The starting design was a nanobody modelled against an RNA-binding S4 domain-containing protein from Acetobacteraceae, with CDR1, CDR2 and part of its framework on a target helix and CDR3 reaching nearby loops. All complexes were computed, and the outcomes are predictions drawn from them, not measurements.

Target: MSRRGARDVVGPREEAPQAQRLDLWLWHARFARSRNDCAEFIAAGQVRINRQRTVKAHAQVHLDDVLTLPSPDRRSVMVIRVAGFARRREGASAARMLYDVIPEIDEKHHT

Starting nanobody: DVQLVESGGGLVQAGGSLRLSCAASGFTFSRYLDYWGRQAPGKGREWVSGIDSRDGSTAYASSVKGRFTISRDNAKNTLYLQMNNLKPEDTALYYCARVRLYGDDGLPFIIEHWGQGTQVTVSS

Folding the sequences together gives this model.
Amino acid sequence: MSRRGARDVVGPREEAPQAQRLDLWLWHARFARSRNDCAEFIAAGQVRINRQRTVKAHAQVHLDDVLTLPSPDRRSVMVIRVAGFARRREGASAARMLYDVIPEIDEKHHT
Amino acid sequence: DVQLVESGGGLVQAGGSLRLSCAASGFTFSRYLDYWGRQAPGKGREWVSGIDSRDGSTAYASSVKGRFTISRDNAKNTLYLQMNNLKPEDTALYYCARVRLYGDDGLPFIIEHWGQGTQVTVSS
Repeated sequence: MSRRGARDVVGPREEAPQAQRLDLWLWHARFARSRNDCAEFIAAGQVRINRQRTVKAHAQVHLDDVLTLPSPDRRSVMVIRVAGFARRREGASAARMLYDVIPEIDEKHHT
Repeated sequence: DVQLVESGGGLVQAGGSLRLSCAASGFTFSRYLDYWGRQAPGKGREWVSGIDSRDGSTAYASSVKGRFTISRDNAKNTLYLQMNNLKPEDTALYYCARVRLYGDDGLPFIIEHWGQGTQVTVSS
């Protein structure tokens, strides 16, 4: 089981889990230090999934979902797109590959 | 201010190799993650590989594992991607990114800096 890409970033949808609990995904992606912190972070209403605020730790996250959440230092807002799922909490290099940060450069200055 | 400059792209036949470079300058923080990403025409962006500046640990997308190797030269502040056994599906704009790690415990991911990209084209 663990020898077949269990530690790899899960790629395209056809070979990957299609959904994961929000609290688990945030923990795998290293947005919180502990599972309890994940639940508190969500319950505080600091996360939106596809623009909709959620306080439910068990809410499902899918590939290409857009999450809005505060930065770790709480000084800005991050908008990210879910790019993958992990089966366990890996190191920072692997965790960062689970999402893309959506850049603000064109949307703020064009319309 | 900060700058990431990619180089080393080009046209190569399938089965060939290329080495990409990303020269970094102007950064004042010492704890970061460096990444290669790519975007093929008409497709979404894809992370390819990452390396942690703290301990050198790496991660790879399954599509490139065993063929691509990420590395850093800390003295030159340069990130590399050695790409072997290239395939037409590796054709993409390749870009590097640097992500700052925050705090003593290295909580990730506040600020992302991007290069402009270097084109890799793999002919069949």

Numbering is sequential along each chain, not by an antibody scheme. Binder L33, Y35, W47, D52, S57 and A59 covered the target stretch from A92 to D100. In CDR3, D105 and L107 met target R33, while E112 formed a salt bridge with target R96. Below, swapped residues are always the binder's, and the residues they touched are the target's.

The first candidate, P108->Y + F109->I, replaced a proline resting against R30 and a phenylalanine without a lasting partner. It was predicted to be severely damaging. No reliable pose emerged, perhaps because CDR3 depended on these residues for its shape.

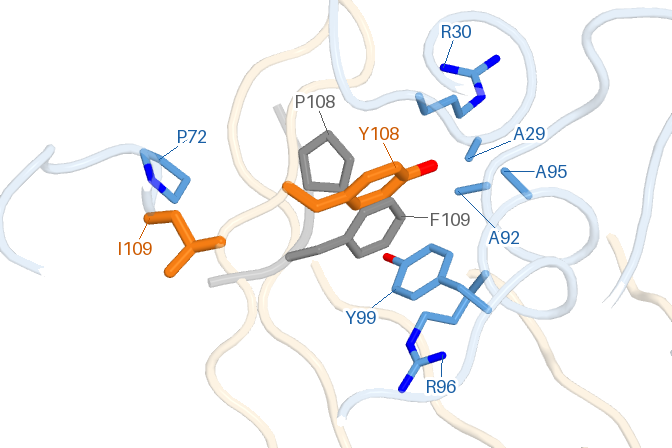
P108->Y + F109->I near target R30, P72 and R96, with old side chains gray, new ones orange and target residues blue. Throughout, dashed lines are the polar contacts of just the one model drawn; a bond that most other predictions lack is treated as absent in the text.

F109->V + E112->Q altered the same phenylalanine and the glutamate paired with R96. It came out far behind the starting design in the prediction. The binder could not be placed with confidence, and the lost charge pair is one plausible cause.

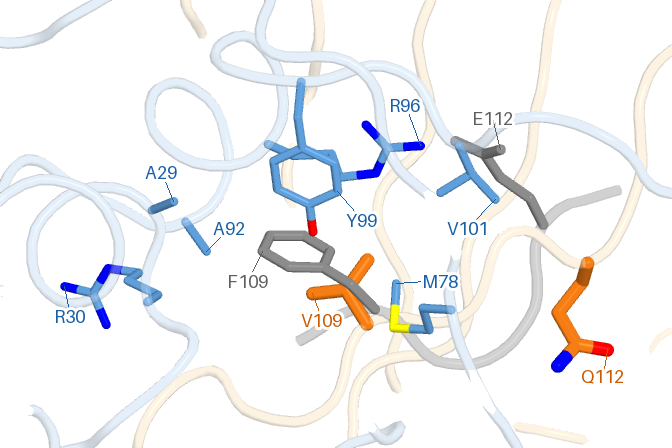
F109->V + E112->Q laid onto the earlier pose, near target R30, R96 and V101.

Y35->L + R100->D replaced a tyrosine that hydrogen-bonded to the backbone of A92 and S93 and lay against S93, R96 and M97, plus a CDR3 arginine with no stable contact. The pair was expected to enhance affinity and became the incumbent, the best design so far. L35 only grazed R96 and M97, and binder S57 lost its bond to target S93, but framework R45 gained a backbone hydrogen bond to target R81 and a salt bridge with target D100. The smaller leucine may have let the framework settle closer, though neither swap was tested alone.

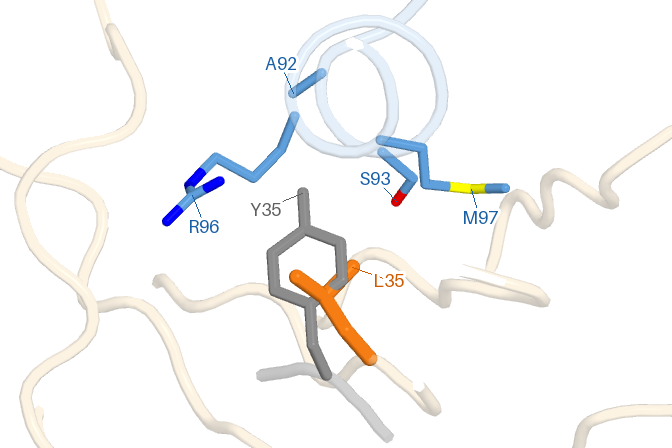
Y35->L beside target A92, S93, R96 and M97.

I51->Q + I111->E changed isoleucines that brushed S93 and R96, respectively. It was predicted to be roughly neutral and was not kept. Q51 still brushed S93, E111 had no partner, and the binder's R45 salt bridge and F109 packing disappeared. Neither isoleucine seemed essential.

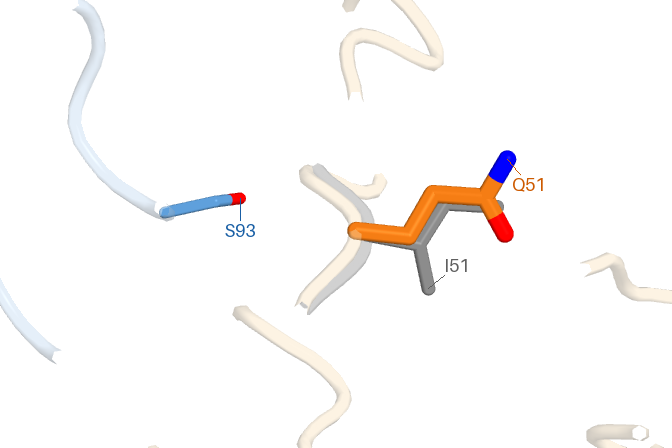
I51->Q beside target S93.

G106->D + F109->R + I111->S changed a CDR3 glycine without contacts, the phenylalanine now resting on D73, and the isoleucine skimming R96. Predicted to be beneficial, it became the incumbent. D106 formed a salt bridge with R33, R109 lightly touched D73, and S111 made no lasting contact. An added acid beside an arginine-rich loop is a likely contributor, but the three swaps share the credit.

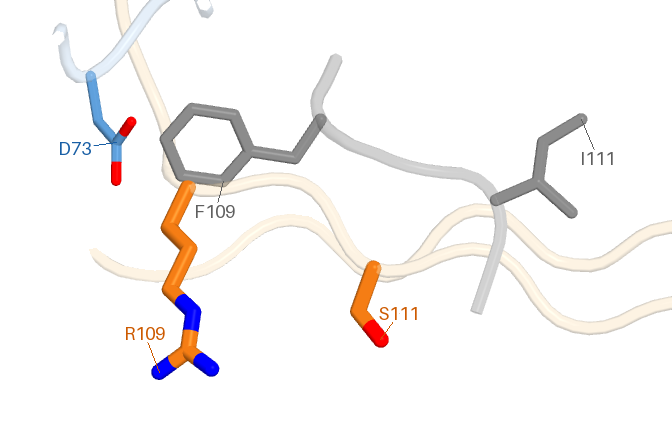
F109->R + I111->S near target D73, with the old binder laid onto the new pose.

R109->Y + E112->F put aromatic rings in place of the arginine near D73 and the glutamate bridging to R96. This was expected to reduce affinity sharply. No dependable pose remained, possibly because two charges complementary to the target had gone.

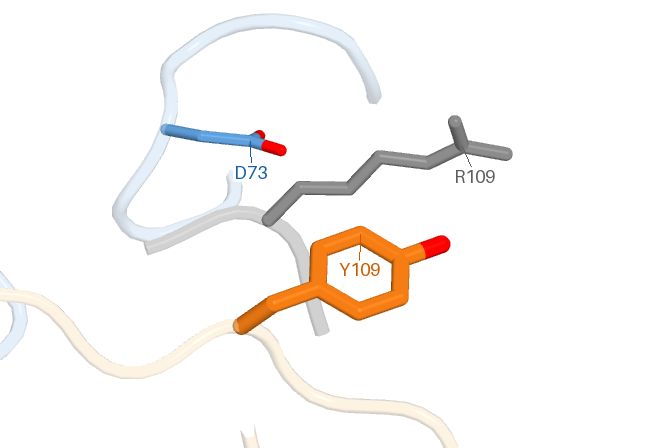
R109->Y near target D73.

L35->Y + P108->Y replaced residues in light contact with the helix and with P72 and D73, respectively. The candidate came out behind in the prediction. Y35 recovered its hydrogen bonds, but the pose shifted, and binder L33 and L107 lost some packing. The restored bonds apparently did not repay that displacement, which either tyrosine could have caused.

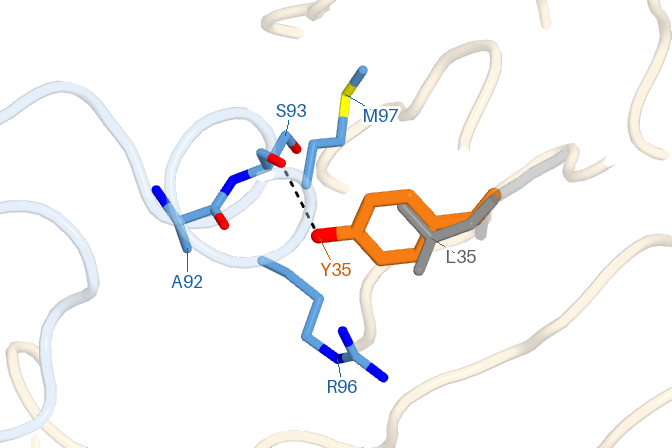
L35->Y beside target A92, S93, R96 and M97.

A59->L + P108->K enlarged a CDR2 alanine seated on S93 and A94 and removed the proline near P72 and D73. It was expected to hurt considerably. L59 additionally reached M97 and K108 had no partner, while the shifted binder lost the contact of L33 with target A92. Crowding at the helix or a looser CDR3 could be responsible.

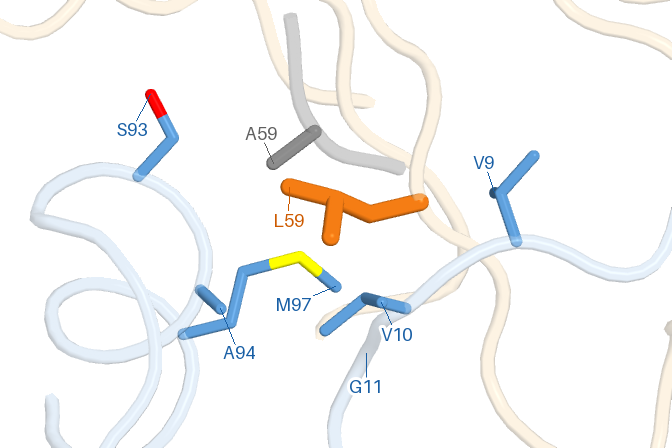
A59->L among target V10, S93, A94 and M97.

G50->L + R109->K changed a CDR2 glycine just touching S93 and M97, along with the arginine near D73. It was predicted to be deleterious. Both positions kept their faint contacts, but the pose moved and binder W47 and D52 lost hydrogen bonds to target Y99 and S93. Despite new bonds from W47, the added bulk may have unseated the binder.

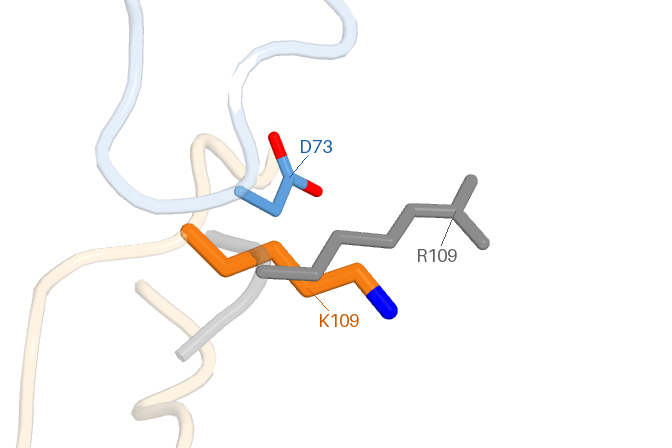
R109->K near target D73.

L33->E + I110->S replaced the CDR1 leucine covering A92, S93 and R96 and an isoleucine grazing P72 and Y99. The prediction put it far behind. In a different pose, E33 hydrogen-bonded to S93 and S110 found no partner, suggesting that polar groups substituted poorly for nonpolar packing.

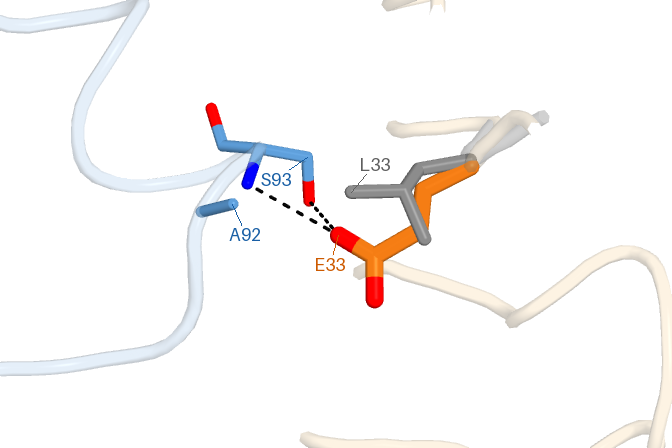
L33->E near target A92 and S93, with the old binder laid onto the new pose.

D52->T + E112->Y changed the aspartate with a backbone hydrogen bond to S93 and the glutamate paired with R96. It was predicted to be highly damaging. No credible pose was found, again consistent with a need for the acid opposite R96.

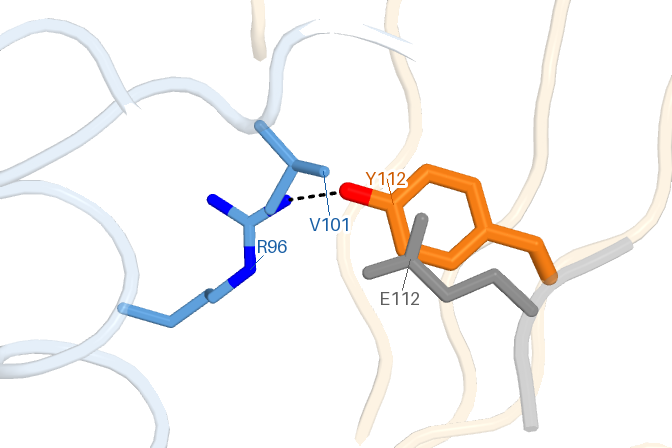
E112->Y near target R96 and V101.

L33->E + D52->N + E112->Q altered three residues that together held A92, S93 and R96. It was expected to reduce affinity. The binder sat differently, with E33 bonded to S93, N52 disengaged and Q112 barely reaching R96. The contacts do not explain why this cost less than the earlier candidates carrying E33 or Q112.

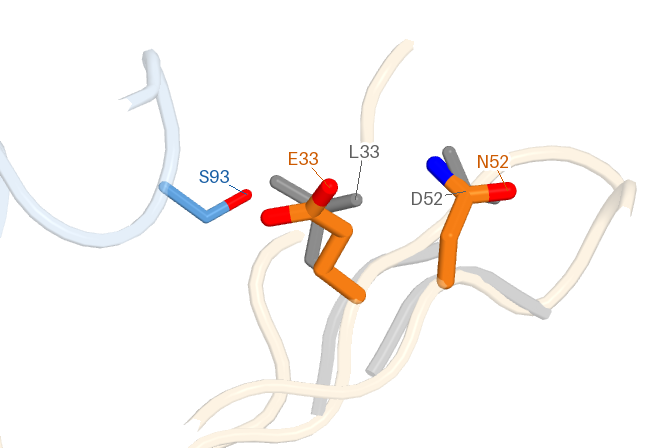
L33->E + D52->N near target S93, with the old binder laid onto the new pose.

Y32->F + I110->L changed a CDR1 tyrosine without stable contacts and the isoleucine at the edge of P72 and Y99. It came out ahead in the prediction and became the incumbent. F32 remained unengaged, while L110 settled against P72. Binder S62 gained a backbone-to-backbone hydrogen bond with target V10, and D106 a salt bridge with target R89. Leucine's branching may fit the proline ring better, although an indirect effect of F32 cannot be excluded.

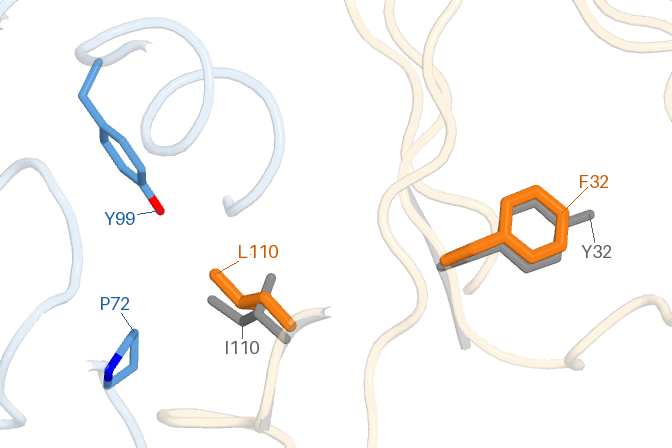
Y32->F + I110->L, shown with target P72 and Y99.

R109->S + L110->I shortened the arginine near D73 and reverted the leucine on P72. It was expected to hurt. S109 touched nothing steadily, I110 lay against M78 instead, and the salt bridges from binder D104 to target R33 and D106 to target R30 were lost. Packing at P72 may therefore help position the acidic loop.

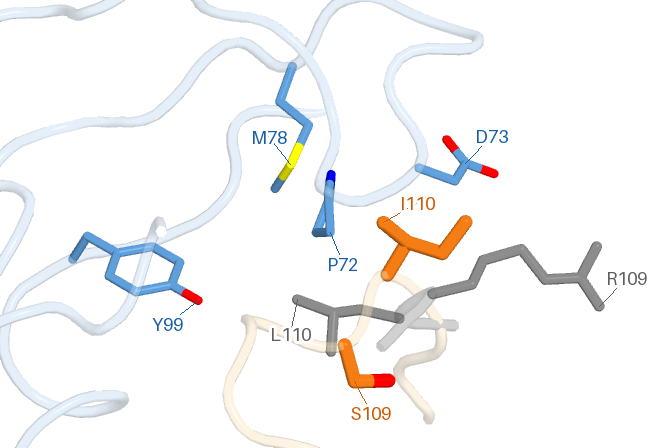
R109->S + L110->I near target P72, D73, M78 and Y99.

L33->E + D55->G + R109->L changed the leucine on A92 and R96, a CDR2 aspartate without a partner, and the arginine near D73. It was predicted to be strongly deleterious. With no trustworthy pose, the cause is uncertain, though charge at position 33 was again a suspect.

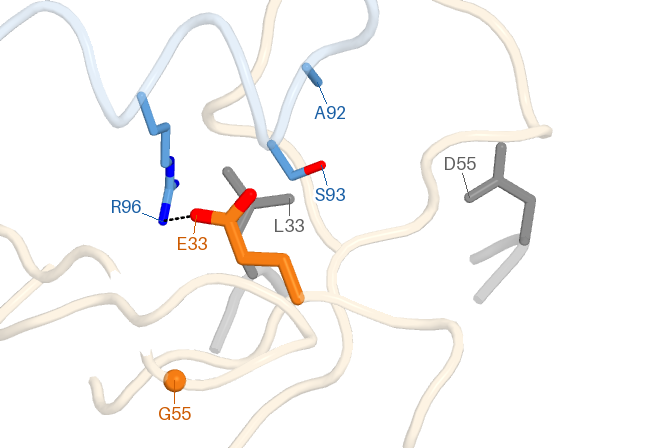
L33->E + D55->G, shown with target A92, S93 and R96.

T58->L + L107->Q replaced a CDR2 threonine brushing G5 and A6 and the leucine nestled among F31, A32, R33 and P72. A large loss of affinity was predicted. L58 made no lasting contact, Q107 only skimmed R30 through R33, and binder D104 and D106 lost bridges to target R33 and R89. A polar amide probably suited this niche poorly.

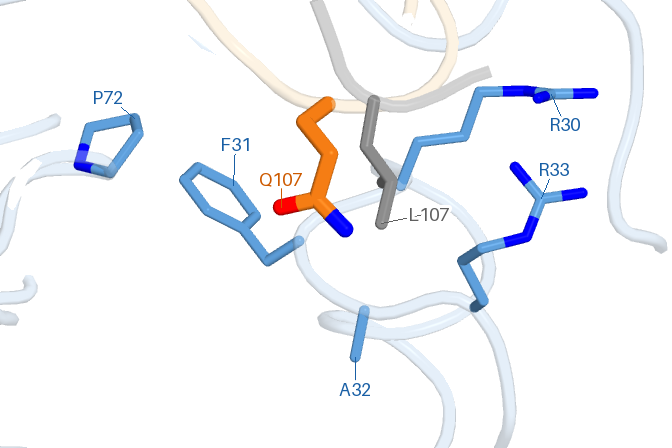
L107->Q among target R30, F31, A32, R33 and P72.

L107->A + L110->H changed that same leucine and its neighbour on P72. It fell behind in the prediction. A107 retained only P72 and H110 grazed Y99. A new salt bridge between binder R109 and target D73 seemingly could not offset the lost packing.

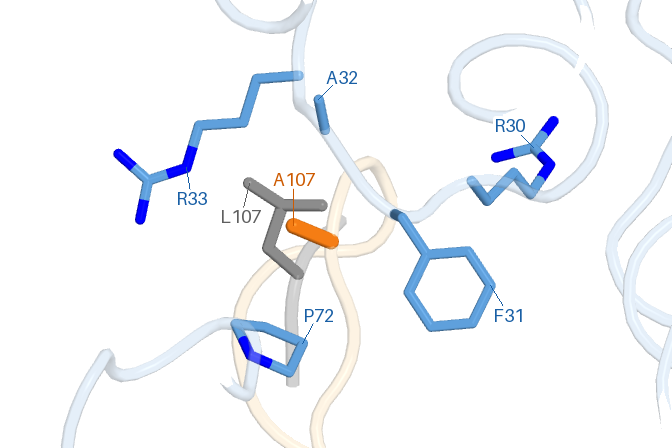
L107->A among target R30, F31, A32, R33 and P72.

L33->M + T58->L replaced the leucine on A92 and R96 and the threonine near G5 and A6. It was expected to hurt badly. M33 kept the helix contacts and added S93, but L58 was disengaged and binder S62 lost its bond to target V10. Both candidates with L58 lost that bond, which casts suspicion on this swap without isolating it.

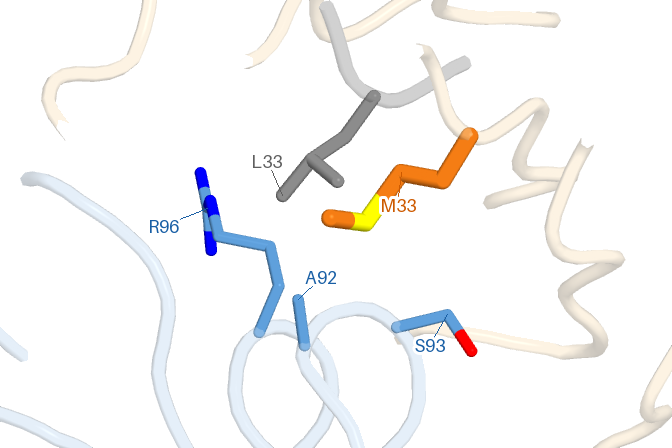
L33->M beside target A92, S93 and R96.

The best design carried Y32->F + Y35->L + R100->D + G106->D + F109->R + I110->L + I111->S. It came out far ahead of the start in the prediction, with a confidently modelled interface.

Final nanobody: DVQLVESGGGLVQAGGSLRLSCAASGFTFSRFLDLWGRQAPGKGREWVSGIDSRDGSTAYASSVKGRFTISRDNAKNTLYLQMNNLKPEDTALYYCARVDLYGDDDLPRLSEHWGQGTQVTVSS

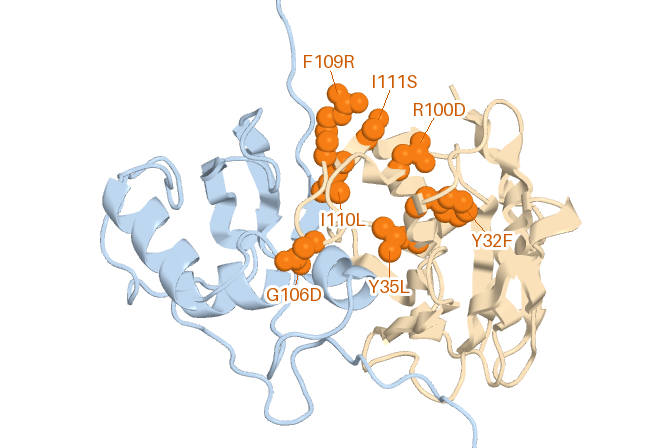
The final complex, with the target pale blue, the binder pale orange and side chains that differ from the start as orange spheres.

The predictions favored a binder that held two patches. Around the target helix, they favored nonpolar L33 on A92 and R96, small A59 on S93 and A94, aromatic W47 on M97, a backbone bond from D52 to S93, and acidic E112 opposite R96. At the target loops, they favored acidic D104 and D106 facing the arginines R30, R33 and R89, with L107 against F31 through R33 and both L107 and L110 on P72. Framework R45 extended the interface to target R81 and D100, and framework Y60 and S62 to target A6 and V10.

The predictions disfavored candidates that put glutamate at binder position 33, restored tyrosine at 35, placed leucine at 50, 58 or 59, replaced P108, made 107 or 110 small or polar, or removed the acid at 112. Because every candidate combined swaps, each single-position preference remains an inference.